# Fitting a nanobody to an N-acetyltransferase

How does a binder cover a surface where greasy side chains sit among glutamines, an aspartate and exposed backbone? Burying nonpolar atoms generally pays, but polar groups stripped of water need new partners. That is the problem at this helix-and-strand site on an N-acetyltransferase from Chloroflexota.

Target sequence: MTEEITLCLASADDATAIATLNLLFNEVDESADAIADRMSDPACVETVILAKTADKAIGFALVRVVPSVLYSTPHAELTELYVMDEYRQRGIASDLIAFAEQVAVQKGAGSILVQTGDDNLPALALYKKRGYEEYDLTLRKKLF

Starting nanobody: EVQLVESGGGLVQAGGSLRLSCVASGIRLGNSLMAWYRQPPGNERDWVATILDDEPNYADSVKGRFTVSRDNAKNTLYLQMNSLEPEDTATYYCWDVANRIWGQGTLVTVSS

Structure prediction before any mutation:
């Protein structure tokens, strides 16, 4: 049985599906209403891409594109990438990345960043296969 | 039964023009994210052009020479290729990114 999987740009109407995926992936219990409000905010700089069956969303990618004061092109980052376990190994994650890259290009970006742990070998292999390479060091400081 | 079928490839002299067509069946193209890629002999597929909600974007190597468009009445994506160079020699593929379907490709050979 082959289940058809399609990709689409999400809207605030998809907030329940996004909240469900966020809980599964990040273990973060944000309400659908809060997510819908953030997506509807004119200041929102993130685009959500969903991977869906006919019945449900089974994965997402989020891409952030923000303007730069100093450069003519914006900064782009793939901020989330998730596919439910039972749907992996079907090229869905690679296609979500491709969609996110085209969204970034459409918004004027010339490059896109992603962050992942150095021990996440499957993600590293996926990104390297798609042409991502080591670029800079990321440092984190807790502020509160 | 969903298919994308490219056509319009062939042999053309440098400086010439070709128009590629990608006809969809079993689905409607609508405003979905569609792309053209090309695979030069012995190389990987390279991005050429994308269209989303009638907003096109192009790789630097083809800007000003290639134009992507779609005609939803004919359920067809087009790539107009002008001022062709030998480096444009490749198999050209259309890709419906949203529906995750590739065409079979059409070969373009640009002779010097």

Nothing here has been assayed: all structures and binding effects are computed predictions. Residues are numbered sequentially along each chain, without an antibody numbering scheme.

Each design makes a replacement in the best binder so far, called the reference. The starting nanobody fills that role first, and only improvements carry forward.

1. Q: What's the binding verdict on V97T? A: Unfavorable, with much weaker binding predicted. The binder's Val97, in the CDR3 loop, rests against target Phe99, whereas the threonine variant cannot be placed reliably. The side chains are similar in size, so putting a hydroxyl in a nonpolar contact is the likely cost.

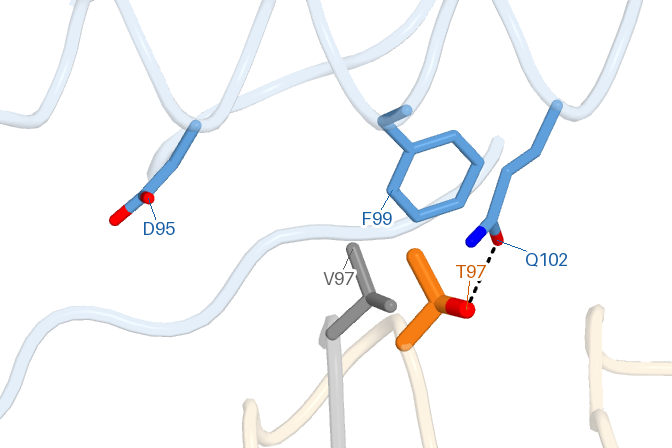
V97T, with the old side chain gray, the new one orange, and target Asp95, Phe99 and Gln102 blue. In every panel, a dashed line is a polar contact in that particular model; some don't hold up in repeat predictions, and the text doesn't count them.

2. Q: Is R100I better, worse or the same as the reference? A: Far worse, by prediction. CDR3's Arg100 lies against target Leu7 and Ile92, hydrogen-bonds to the target's Arg90 backbone and forms a salt bridge with its Asp95. Isoleucine can supply neither polar interaction, and no dependable complex emerges.

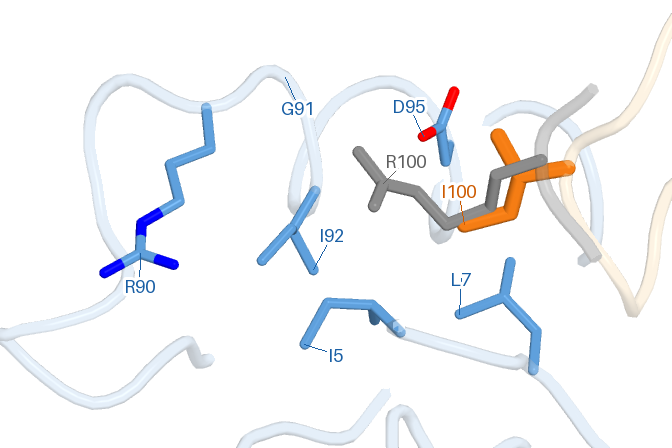
R100I beside target Leu7, Arg90, Ile92 and Asp95.

3. Q: True or false: T50D makes a weaker binder? A: True, much weaker in the model. Thr50 in CDR2 touches and hydrogen-bonds to target Gln102. With aspartate the binding geometry becomes uncertain, perhaps because a charge is costly to bury here.

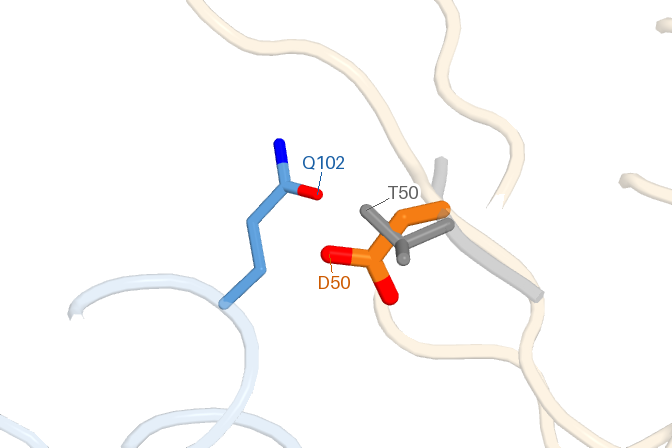
T50D beside target Gln102.

4. Q: Does V97F disrupt association with the target? A: No, predicted association is greatly promoted. Where valine meets only target Phe99, phenylalanine spans target Ala98, Phe99 and Gln102. Broader coverage of the helix seems to outweigh the loss of binder Trp95's contact with target Ala98. This design becomes the reference.

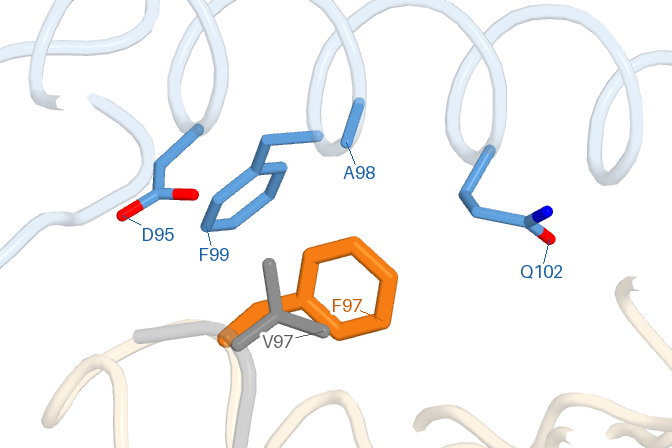
V97F with target Asp95, Ala98, Phe99 and Gln102.

5. Q: Is L52I worse at binding than the reference? A: No, it is predicted to be about equivalent. Both isomers lean on target Gln106 from CDR2, suggesting that branching matters little here. Leucine stays.

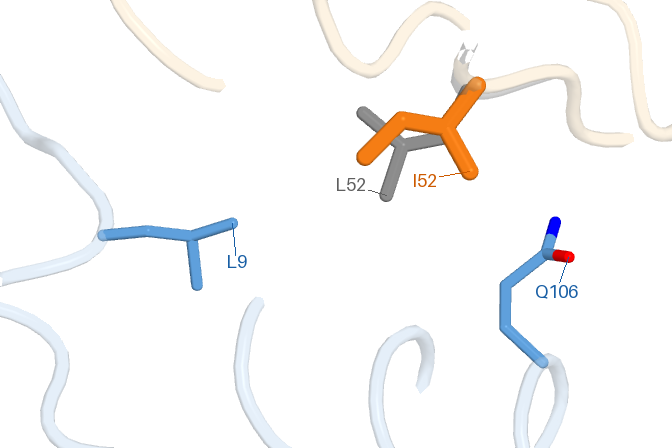
L52I near target Leu9 and Gln106.

6. Q: Does N57M weaken or strengthen association? A: It weakens the modelled association. CDR2's Asn57 touches target Val105. Methionine also reaches target Gln106, which gains a hydrogen bond from binder Glu55. These added contacts do not explain the decline.

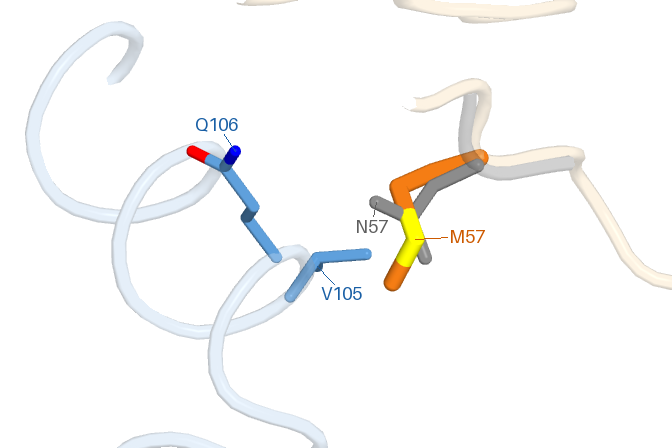
N57M with target Val105 and Gln106.

7. Q: What's the verdict on N57Y? A: Unfavorable: weaker binding is expected. Tyrosine keeps the contact with target Val105, adds target Gln106 and hydrogen-bonds to that residue's backbone. As with methionine, extra contacts bring no benefit, so the position may prefer a small polar residue.

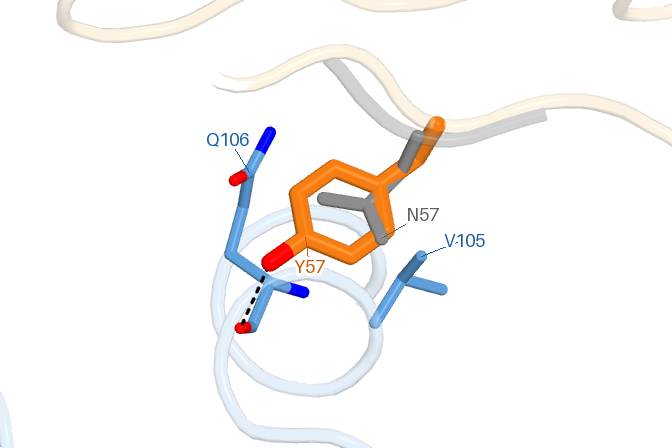
N57Y with target Val105 and Gln106.

8. Q: Is A98I better, worse or the same for binding? A: About the same, as computed. The binder's Ala98, in CDR3, forms a backbone-to-backbone hydrogen bond with target Leu7. Isoleucine preserves it and adds contact with target Leu7 and Phe99, to no evident advantage. Alanine stays.

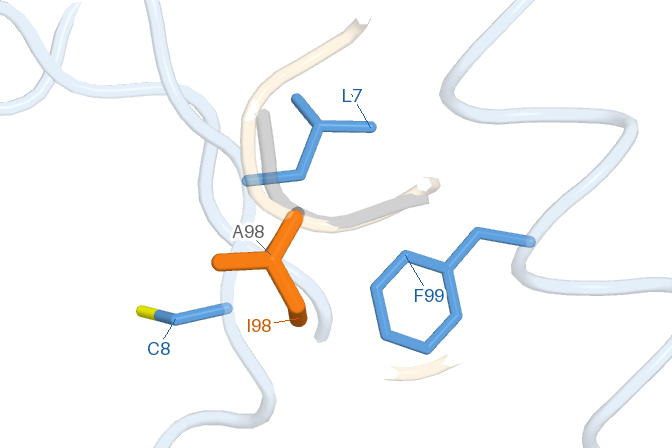
A98I beside target Leu7, Cys8 and Phe99.

9. Q: True or false: F97R weakens binding? A: True, and the predicted loss is large. The binder's Phe97 covers target Ala98, Phe99 and Gln102, while the arginine variant finds no trustworthy placement. A flexible, charged side chain probably suits this largely nonpolar patch poorly.

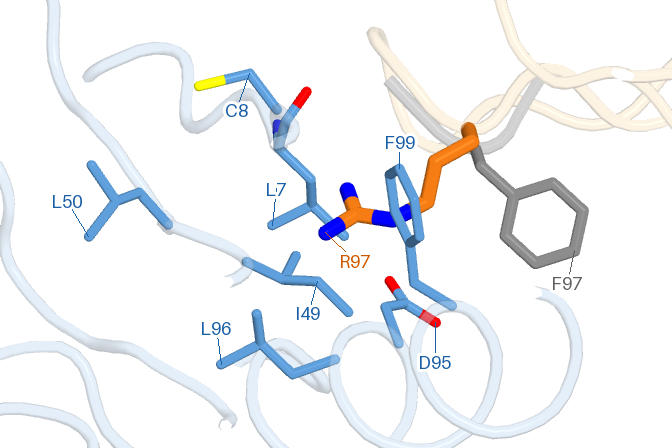
F97R laid onto the earlier design's pose, with target residues including Leu7, Asp95, Leu96 and Phe99.

10. Q: Does R100Y disrupt association? A: Yes, severely, according to the model. Tyrosine offers a ring and a hydroxyl but cannot reproduce arginine's salt bridge to target Asp95. That may be why the complex is left poorly defined.

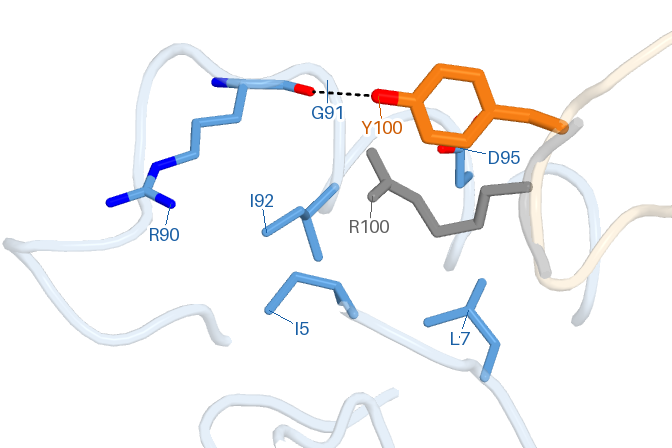
R100Y among target Leu7, Arg90, Ile92 and Asp95.

11. Q: Is L52Q a worse binder than the reference? A: No, its predicted binding is comparable. Leucine rests on target Gln106, while glutamine only grazes that residue and target Leu9. A new backbone hydrogen bond between binder Glu55 and target Gln106 may compensate. The reference stands.

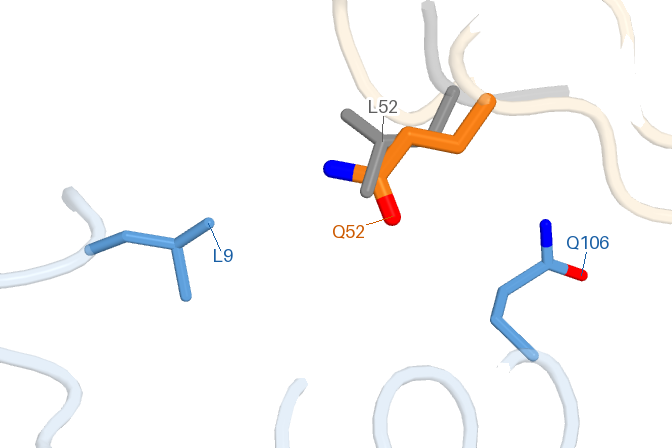
L52Q near target Leu9 and Gln106.

12. Q: Does R100N weaken or strengthen association? A: It sharply weakens predicted association, leaving no clear binding arrangement. Asparagine can donate hydrogen bonds, but it is neutral and probably too short to link the target's Arg90 backbone and Asp95 as arginine does.

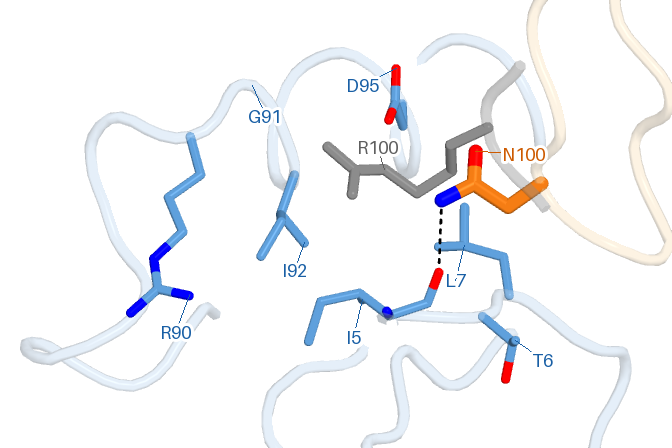
R100N with target Leu7, Arg90, Ile92 and Asp95.

13. Q: What's the binding verdict on A98G? A: Indifferent, with no real change predicted. Glycine retains the backbone hydrogen bond to target Leu7. Together with the isoleucine result, this suggests that the main chain does the work here. Alanine is kept.

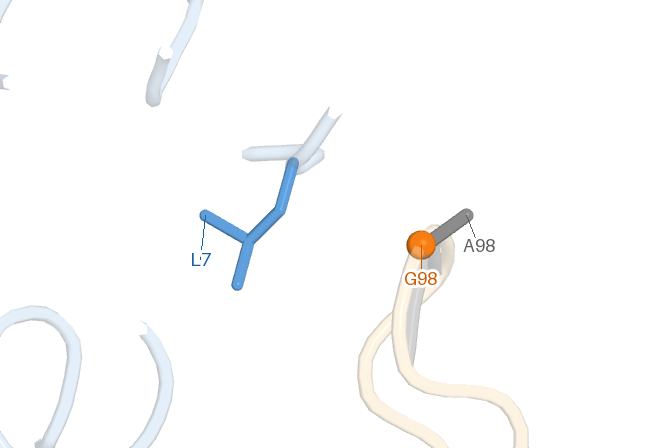
A98G beside target Leu7.

14. Q: Is R100D better, worse or the same as the reference? A: Far worse in the prediction, with no reliable placement. A negative charge replaces the positive one paired with target Asp95, plausibly turning attraction into repulsion.

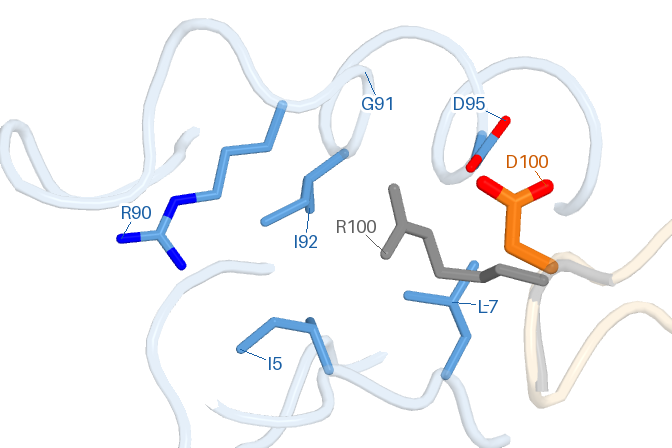
R100D overlaid on the earlier design's pose, near target Leu7, Arg90, Ile92 and Asp95.

15. Q: True or false: R100W makes a weaker binder? A: True, computed binding falls steeply, and the new contacts are uncertain. Tryptophan could in principle cover target Leu7 and Ile92, but its rigid, neutral ring seems a poor substitute for arginine's slender chain and charged tip.

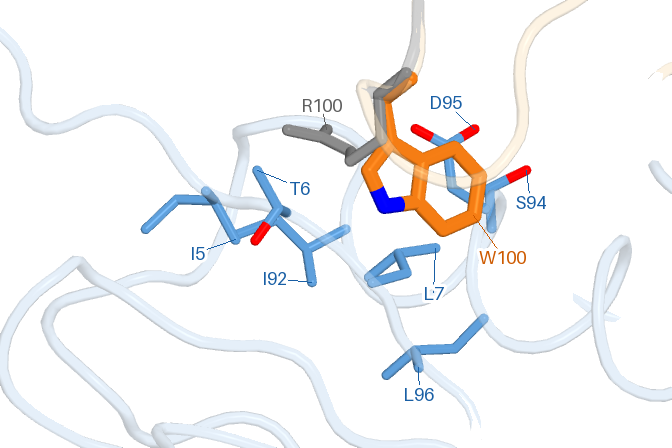
R100W overlaid on the earlier design's pose, near target Leu7, Ile92 and Asp95.

16. Q: Does L33A disrupt association? A: No, the model has association improving. Leu33 in CDR1 contacts target Phe99 and Gln102, and alanine keeps only the former. Meanwhile, binder Leu52 gains contact with target Val103 and a backbone hydrogen bond with target Gln106. Trimming CDR1 may let CDR2 settle closer. This design becomes the reference, retaining V97F.

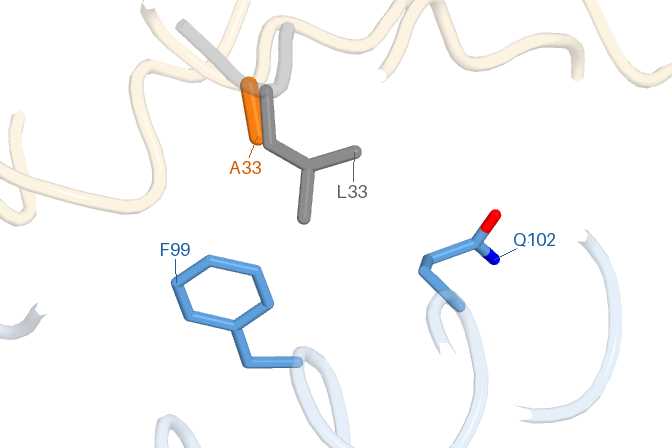
L33A beside target Phe99 and Gln102.

17. Q: Does R100Y worsen binding in this new reference? A: Yes, predicted binding is far worse. The binder's Arg100 now hydrogen-bonds to the backbones of target Ile5 and Arg90 while keeping its salt bridge. Tyrosine again yields no convincing complex, suggesting that this network still matters.

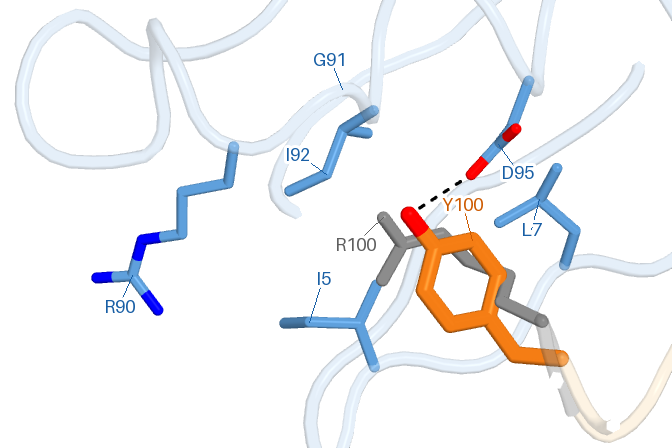
R100Y with target Ile5, Leu7, Arg90, Ile92 and Asp95.

18. Q: Does S32V weaken or strengthen association? A: Neither, to judge by the prediction. At this CDR1 position, both serine and valine lack lasting contact with the target, which probably explains the indifference. Serine stays.

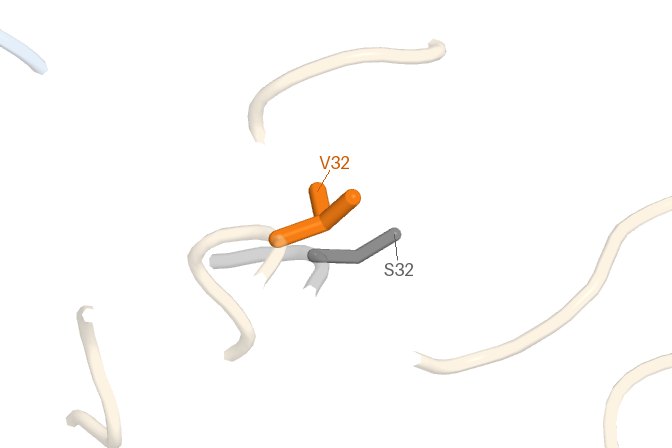
S32V, with no target residue close enough to draw.

The best design overall is L33A+V97F. It has a confidently modelled interface and is predicted to bind far better than the starting nanobody.

Final sequence: EVQLVESGGGLVQAGGSLRLSCVASGIRLGNSAMAWYRQPPGNERDWVATILDDEPNYADSVKGRFTVSRDNAKNTLYLQMNSLEPEDTATYYCWDFANRIWGQGTLVTVSS

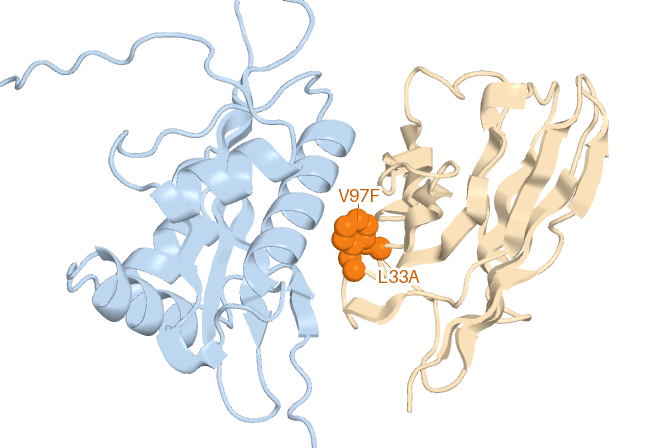
The final complex, with the target pale blue, the binder pale orange and the L33A+V97F side chains as orange spheres.

What does this target want? The predictions favor a CDR3 that serves both its nonpolar and its polar needs. At binder position 97, phenylalanine covers the helix around target Phe99 and gives the largest gain, while threonine and arginine fare badly. At binder position 100, arginine combines nonpolar contact, hydrogen bonds to the target backbone and a salt bridge to target Asp95. Every alternative tried there, whether aliphatic, aromatic, polar or acidic, does far worse.

Around these anchors, the predictions favor modest side chains on the binder: alanine over leucine at 33, threonine over aspartate at 50 opposite target Gln102, and asparagine over methionine or tyrosine at 57 beside target Val105. Binder position 98 appears to contribute through its backbone and, like 32 and 52, tolerates the replacements tried. The things to avoid are polarity at 97, loss of arginine at 100, negative charge at 50 and bulk at 33 or 57, even when that bulk adds contacts.